Target, an NFACT RNA-binding domain-containing protein from a viral metagenome: MPRIIQKYIDSLKVEIEYHVGQNAKDNIDILHTSRDNDIWFHIDGEASCHVIAKTNDIVTSNKKQLGHIVSQGAVLCKQFSKFKSAKDVPIVYTKVCNVTPTEKVGQVIATNTKIITI
Starting binder, a nanobody: QVQLQESGGGLVQAGESLRLSCAASGGTSRIYAMGWFRQAPGKEREFVASIEVSDGKTYAMDFVKGRFTISRDNSKNTLYLQMNSLKPEDTAVYYCAALLGYLDVKSAEDYNYWGQGTQVTVSS

Predicted structure:
Amino acid sequence: MPRIIQKYIDSLKVEIEYHVGQNAKDNIDILHTSRDNDIWFHIDGEASCHVIAKTNDIVTSNKKQLGHIVSQGAVLCKQFSKFKSAKDVPIVYTKVCNVTPTEKVGQVIATNTKIITI
Amino acid sequence: QVQLQESGGGLVQAGESLRLSCAASGGTSRIYAMGWFRQAPGKEREFVASIEVSDGKTYAMDFVKGRFTISRDNSKNTLYLQMNSLKPEDTAVYYCAALLGYLDVKSAEDYNYWGQGTQVTVSS
């Protein structure tokens, strides 16, 4: 069962729902229940949980608001990984519409990716 | 379907160098990372080094740092492993592998396609 975590984003004055996979099955399931403009997160180069920010219907006024959503998702991705205490952990993210599962459970191909290091 | 063709293995003396090559063909535009693994007789396959295709970020085991260098020629879709200061304990079959998507670049179980291996033998 994936974790469902609500995080208040002060710049938006709303709570954003984040889904965090606990295994390879969860990681695929949260992708299947996500929508095109949700945001997917993963650690670069490592096996990691997938995080989905449920933002498809969230309207942002500026890039700072989007940046706060992204920062929180990256923090969750790191927090629930074996790198929670490491410095400079590279978190890759992109819109769910750019994420495609492969035949290998838990593996996805992602395009138009960006990296935030935390 | 990615095909991997390894070359460059052989017999060398301890302290010498060897360069392994791996030519990738087929659907190579979808490769996230490529890596080198090795397997000595009676041992499990172990990670040596890997490289992310998009930005060239590399990963290597501590036992090879300073001696082995992984690299890739983007124009030829060819992966290399430059092996310097070879030791008898480096004797193994060396495998090239390709990883299609986000998983662990250091875990053999996560890689999707494998070459057939090339033997490296280091005599004392």

Residues are numbered sequentially along each chain as shown, so the nanobody numbers do not follow an antibody numbering scheme. Nothing here is measured: the structures come from a prediction model, and the effect of each mutation comes from comparing the model's interface scores.

The site on the target combines a strand surface with the loops beside it. The strands supply mostly greasy residues: Trp40, His42, Pro90, Val92, Val108, Ile109 and Ala110. The loops are more polar, with two acids, Asp44 and Glu46, near Gly45 and Ala47, and a second group made of Thr102, Lys104, Gln107 and Thr113.

The starting nanobody meets this surface mainly through CDR3. Its Tyr102 lies against target Trp40, His42, Val92 and Ala110, and the backbones of Tyr102 and Val105 pair with those of target Val108 and Gly45. In CDR1, the side chain of Tyr32 hydrogen-bonds to target Asp44 and to the backbone of Gly45. In each design below, one or two mutations are made in the baseline, meaning the best design so far. Try to guess each result before reading the answer.

What happens when two charged CDR3 residues change together, K106R swapping one positive side chain for another and D110A removing a negative one?

Prediction: this design scores above the baseline and replaces it. Lys106 forms a salt bridge with target Glu46, and Arg106 keeps it. Asp110 only grazes target Lys104 and Gln107, whereas the backbone of Ala110 hydrogen-bonds to Gln107. That extra bond may help, but the two mutations are not separated here.

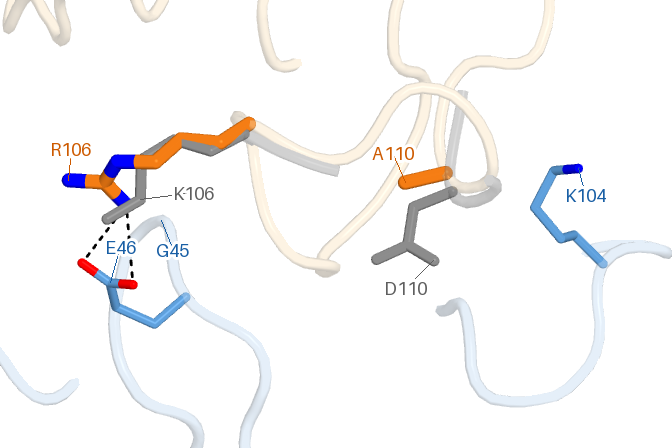
K106R and D110A beside target Gly45, Glu46 and Lys104, with the old side chains in gray, the new ones in orange and the target in blue. The close-ups each come from a single predicted structure, whose polar contacts are dashed; some don't hold up in repeat predictions, and the text doesn't count them.

Can CDR3 take L99I, a change of shape between two greasy residues, together with R106M, which trades a positive charge for a neutral side chain?

Prediction: the pair is computed to be highly unfavorable, so the baseline stays. Arg106 loses its salt bridge with target Glu46, and Met106 finds no lasting partner on the target. Residue 99 has only slight contact with target Gln107 before and after. The lost charge pairing may contribute, though L99I could matter as well.

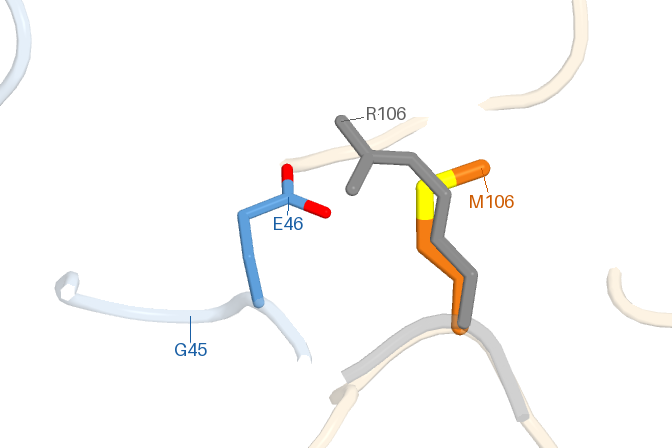
R106M beside target Gly45 and Glu46.

What if two acids are replaced at once, with E52K in CDR2 reversing a charge and D104Y in CDR3 bringing in a large aromatic ring?

Prediction: the double mutant is much less likely to bind, by the model, and is not kept. In the baseline, Glu52 sits near target Asp44, negative facing negative. Asp104 is likewise close to target Glu46, while also packing against Ala47. The model gives no trustworthy placement for the new side chains, so the contacts cannot say which mutation does the harm.

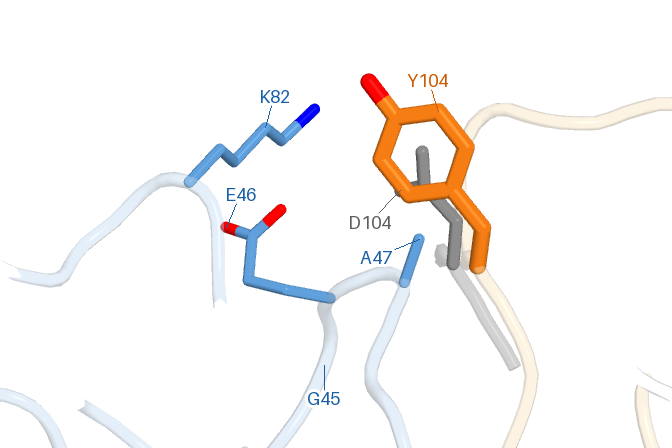
D104Y beside target Gly45, Glu46, Ala47 and Lys82.

How does the baseline respond when two charged residues turn greasy, R30F in CDR1 and E52L in CDR2?

Prediction: the two mutations together are expected to stabilize the complex, and both carry forward. Arg30 merely brushes target Ile109, while Phe30 packs against it. Glu52 is a negative charge close to target Asp44, and Leu52 leaves just a light, uncharged contact there. Better greasy packing and less repulsion would both fit the gain, but their shares are unknown.

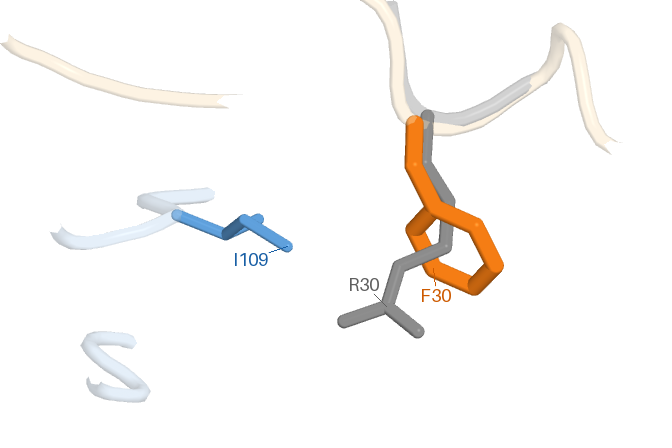
R30F beside target Ile109.

Is there room in CDR3 for L99F, which puts an aromatic ring in place of a smaller greasy side chain?

Prediction: this design scores far below the baseline, which remains in place. Leu99 has only a slight contact with target Gln107, so lost binding contacts do not explain the size of the drop. No reliable position is predicted for Phe99. The larger ring may disturb the surrounding loop, but that is an inference.

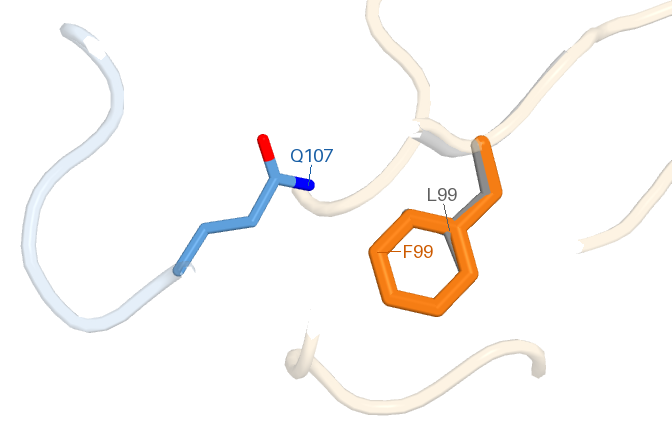
L99F beside target Gln107, with the variant laid onto the baseline's pose.

What does L103D do in CDR3, where a greasy side chain gives way to a negatively charged one?

Prediction: the mutation is computed to be favorable, and Asp103 joins the baseline. Leu103 packs against target Lys104 and Gln107. Asp103 forms a salt bridge with Lys104 and a hydrogen bond with Gln107, and still packs against Gln107. The backbone of the binder's Glu109 gives up its hydrogen bond to Lys104. Opposite charges meeting at Lys104 probably outweigh that loss.

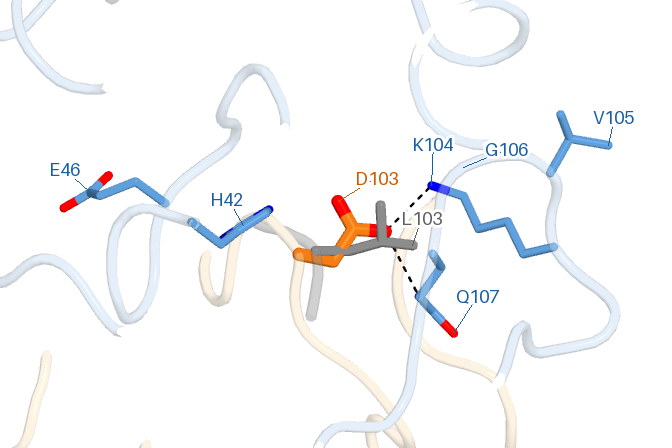
L103D beside target His42, Glu46, Lys104, Val105, Gly106 and Gln107.

Could CDR3 use more greasy surface through G101I, which adds a branched side chain where there was none?

Prediction: the mutation is predicted to destabilize the complex strongly, and the baseline is unchanged. Gly101 lies lightly against target Gln107, Val108 and Ile109. With isoleucine there, the model no longer places the residue reliably. The added bulk probably does not fit so close to the target.

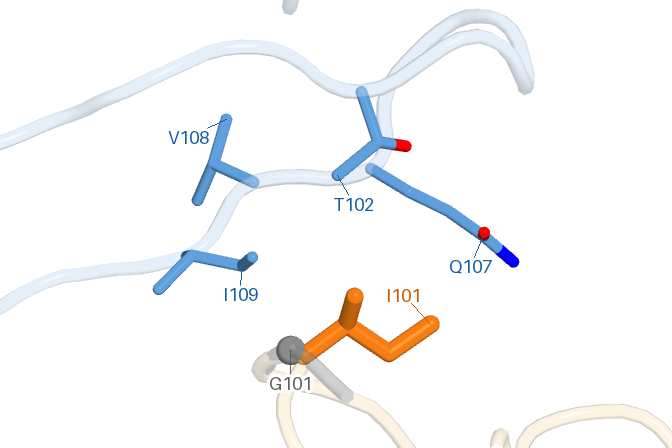
G101I beside target Thr102, Gln107, Val108 and Ile109.

Does the aromatic ring in CDR1 work differently with a hydroxyl group, as in F30Y?

Prediction: the design scores level with the baseline, which keeps Phe30. Both Phe30 and Tyr30 pack against target Ile109, and the hydroxyl brings no new contact. The shared aromatic ring probably does most of the work at this position.

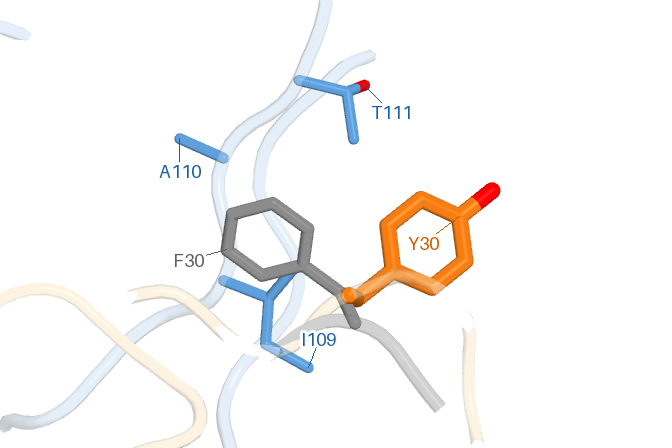
F30Y beside target Ile109, Ala110 and Thr111.

What if a negative charge is put back near the end of CDR3 with A110D?

Prediction: this design is less likely to bind, by the model, so Ala110 stays. The backbone hydrogen bond to target Gln107 is kept, and Asp110 also packs against Lys104 and forms a salt bridge with it. The added contacts therefore do not explain the drop. One possible reason is that Asp103 already pairs with Lys104, so another acid adds mostly unwanted negative charge.

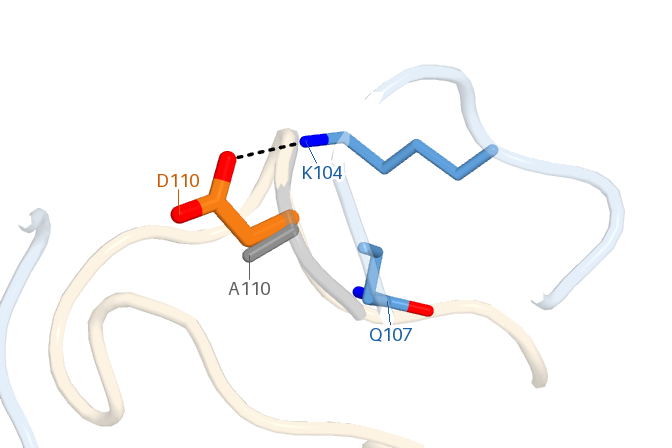
A110D beside target Lys104 and Gln107.

How do Y59T in CDR2, which removes an aromatic ring, and L99Y in CDR3, which adds one, behave together?

Prediction: the combination is computed to be very unfavorable and is left out. Tyr59 makes light contact with target Asp44, Gly45 and Glu46, and Leu99 with Gln107. Neither new side chain has a dependable position. The bulkier residue 99 may be a burden, as L99F alone also scores far lower, but the part played by Y59T remains open.

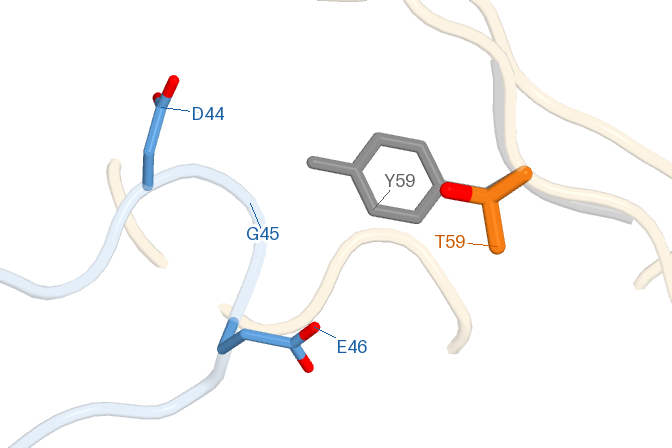
Y59T beside target Asp44, Gly45 and Glu46, with the variant laid onto the baseline's pose.

Can two neighbors in CDR3 both become asparagine, Y102N giving up an aromatic ring and D103N a negative charge?

Prediction: the double mutant scores far below the baseline and is dropped. Tyr102 packs against target Trp40, His42, Val92 and Ala110, and its backbone pairs with that of Val108. Asp103 has a salt bridge with Lys104 and a hydrogen bond to Gln107. The model cannot place either asparagine with confidence. Losing the ring and losing the charge could both hurt, and this design does not tell them apart.

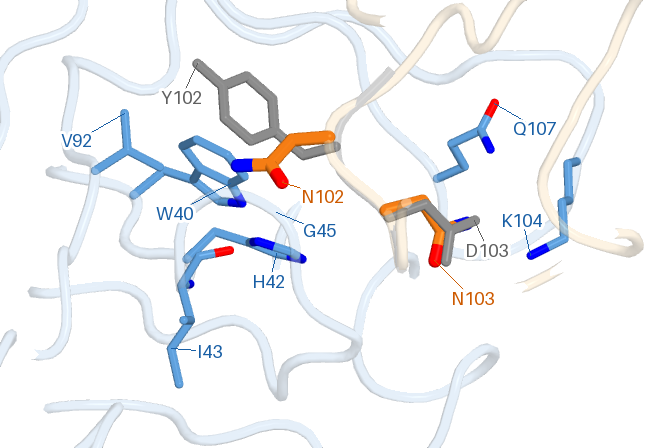
Y102N and D103N beside target Trp40, His42, Ile43, Gly45, Val92, Lys104 and Gln107, with the variant laid onto the baseline's pose.

What changes with N112T, a swap between two small polar residues late in CDR3?

Prediction: the stability of the complex is expected to stay about the same, and Asn112 is retained. Its side chain hydrogen-bonds to target Gln107, while Thr112 only grazes that residue. Elsewhere in CDR3, the backbone of Gly101 gains a hydrogen bond to the same Gln107. This replacement bond may balance the one that is lost.

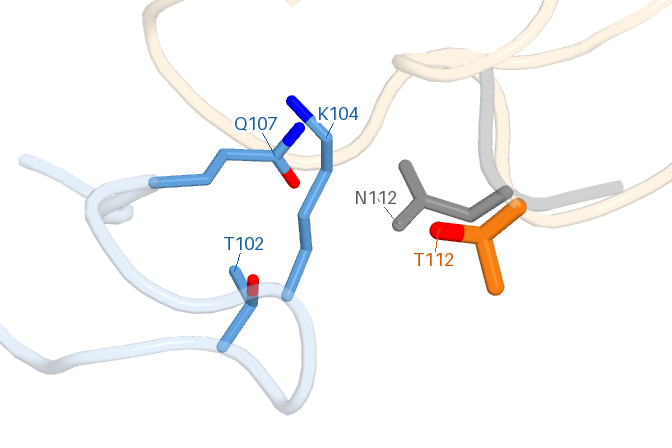
N112T beside target Thr102, Lys104 and Gln107.

Does a longer, neutral polar side chain suit the end of CDR3, as in A110Q?

Prediction: the model finds this design about as likely to bind as the baseline, which is not replaced. The backbone hydrogen bond from residue 110 to target Gln107 survives. Nearby, Asp103 loses its salt bridge with Lys104 and its packing on Gln107, while the backbone of Glu109 gains a hydrogen bond to Lys104. These gains and losses may roughly cancel.

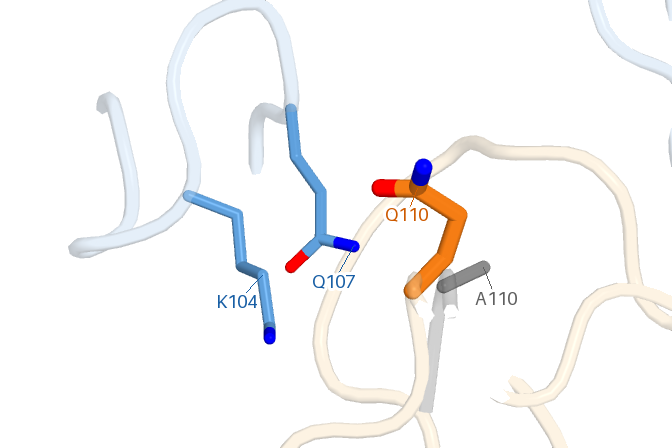
A110Q beside target Lys104 and Gln107.

In CDR2, does K57R matter, when both side chains are positively charged?

Prediction: the mutation is computed to be neutral, neither favorable nor unfavorable, and Lys57 stays. Lys57 lightly touches target Pro90, whereas Arg57 forms a salt bridge with Asp44. The binder's own Asp55, an acid close to Asp44 in the baseline, is no longer near it. On paper this looks like an improvement, and the contacts do not show why the score fails to rise.

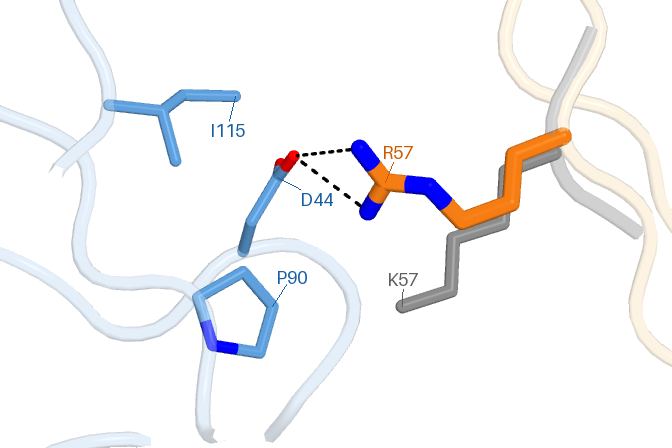
K57R beside target Asp44, Pro90 and Ile115.

What if CDR3 loses a negative and a positive charge together, through D104S and R106Q?

Prediction: this design scores about the same as the baseline, which stands. Asp104 is an acid near target Glu46 that also packs against Ala47, and Ser104 packs against both without the charge. Arg106 has a salt bridge with Glu46, and Gln106 has no lasting contact. Relief from repulsion may make up for the lost attraction.

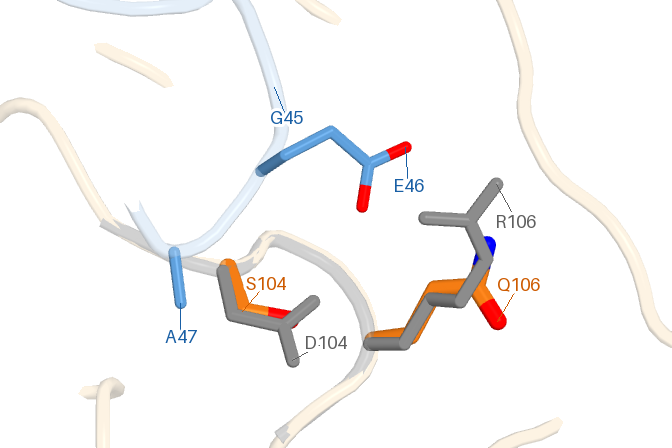
D104S and R106Q beside target Gly45, Glu46 and Ala47.

Can the binder do without two of its tyrosines, with Y32K in CDR1 adding a positive charge and Y59S in CDR2 leaving a small polar side chain?

Prediction: the pair is predicted to destabilize the complex severely, and neither is kept. Tyr32 hydrogen-bonds to target Asp44 and to the backbone of Gly45, and packs against Gly45. Lys32 only skims Ala110, and Ser59 loses the light contacts of Tyr59. Phe30 also comes away from Ile109. New hydrogen bonds from Ser54 to Asp44, and between the backbones of Asp103 and Glu46, do not make up for this. Losing the aromatic ring at position 32 may be costly, though Y59S could share the blame.

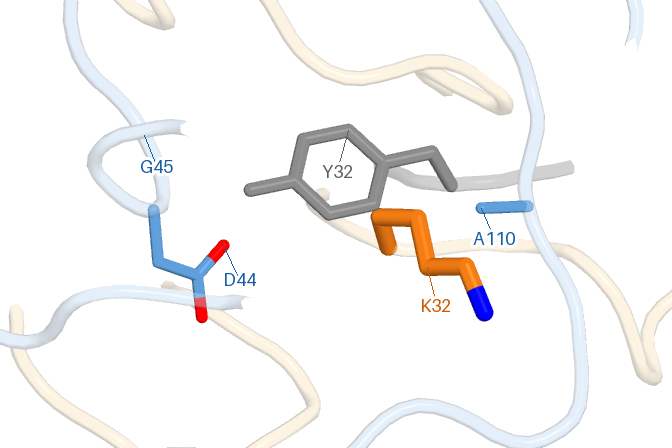
Y32K beside target Asp44, Gly45 and Ala110.

Does the hydroxyl group of Tyr59 in CDR2 matter, when Y59F removes it and leaves the ring?

Prediction: the design scores on a par with the baseline, so Tyr59 remains. Tyr59 lightly touches target Asp44, Gly45 and Glu46, and Phe59 still touches Gly45 and Glu46. The hydroxyl probably contributes little here.

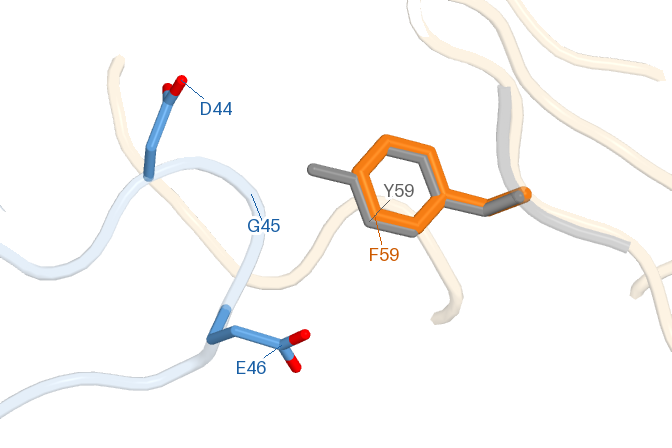
Y59F beside target Asp44, Gly45 and Glu46.

The best design overall is therefore the starting nanobody with R30F, E52L, L103D, K106R and D110A. By the model, it is much more likely to bind than the start, and its interface is predicted with confidence.

Final design: QVQLQESGGGLVQAGESLRLSCAASGGTSFIYAMGWFRQAPGKEREFVASILVSDGKTYAMDFVKGRFTISRDNSKNTLYLQMNSLKPEDTAVYYCAALLGYDDVRSAEAYNYWGQGTQVTVSS

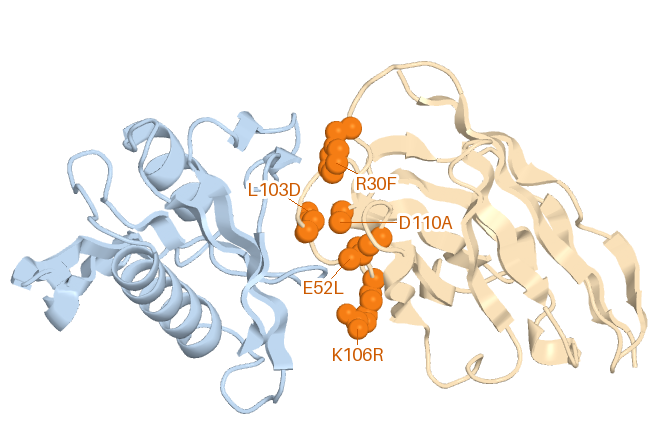
The whole final complex, with the target in pale blue, the binder in pale orange and the side chains that differ from the start as orange spheres.

What does this target want from a binder? The predictions favor an aromatic side chain at position 30, where phenylalanine and tyrosine do equally well against target Ile109. They also favor keeping Tyr102 on the greasy patch around Trp40 and Val92, and Tyr32 beside Asp44 and Gly45, although each was replaced only along with another residue. At position 59, the ring can lose its hydroxyl at no predicted cost; smaller side chains there appear only in pairs that score far lower.

Charge needs matching to the place. An acid at position 103 suits target Lys104, and alone it is a predicted gain over leucine. At position 110, alanine and glutamine score alike and aspartate scores lower, so a further acid is best avoided there. Near Asp44 and Glu46, a positive residue at 106 can form a salt bridge, yet it can be given up at no predicted cost when Asp104 becomes serine in the same step. Leucine at 52 removes an acid facing Asp44, though its gain is shared with R30F.

Some positions matter for reasons the contacts do not show. Leu99 hardly meets the target, yet phenylalanine alone is predicted to be very harmful, and isoleucine and tyrosine appear only in pairs that fare as badly. Gly101 is best left small, as isoleucine there is strongly disfavored. Positions 57 and 112 are more forgiving of similar residues. A last caution comes from A110D and K57R: each adds a salt bridge on paper, and neither raises the predicted score.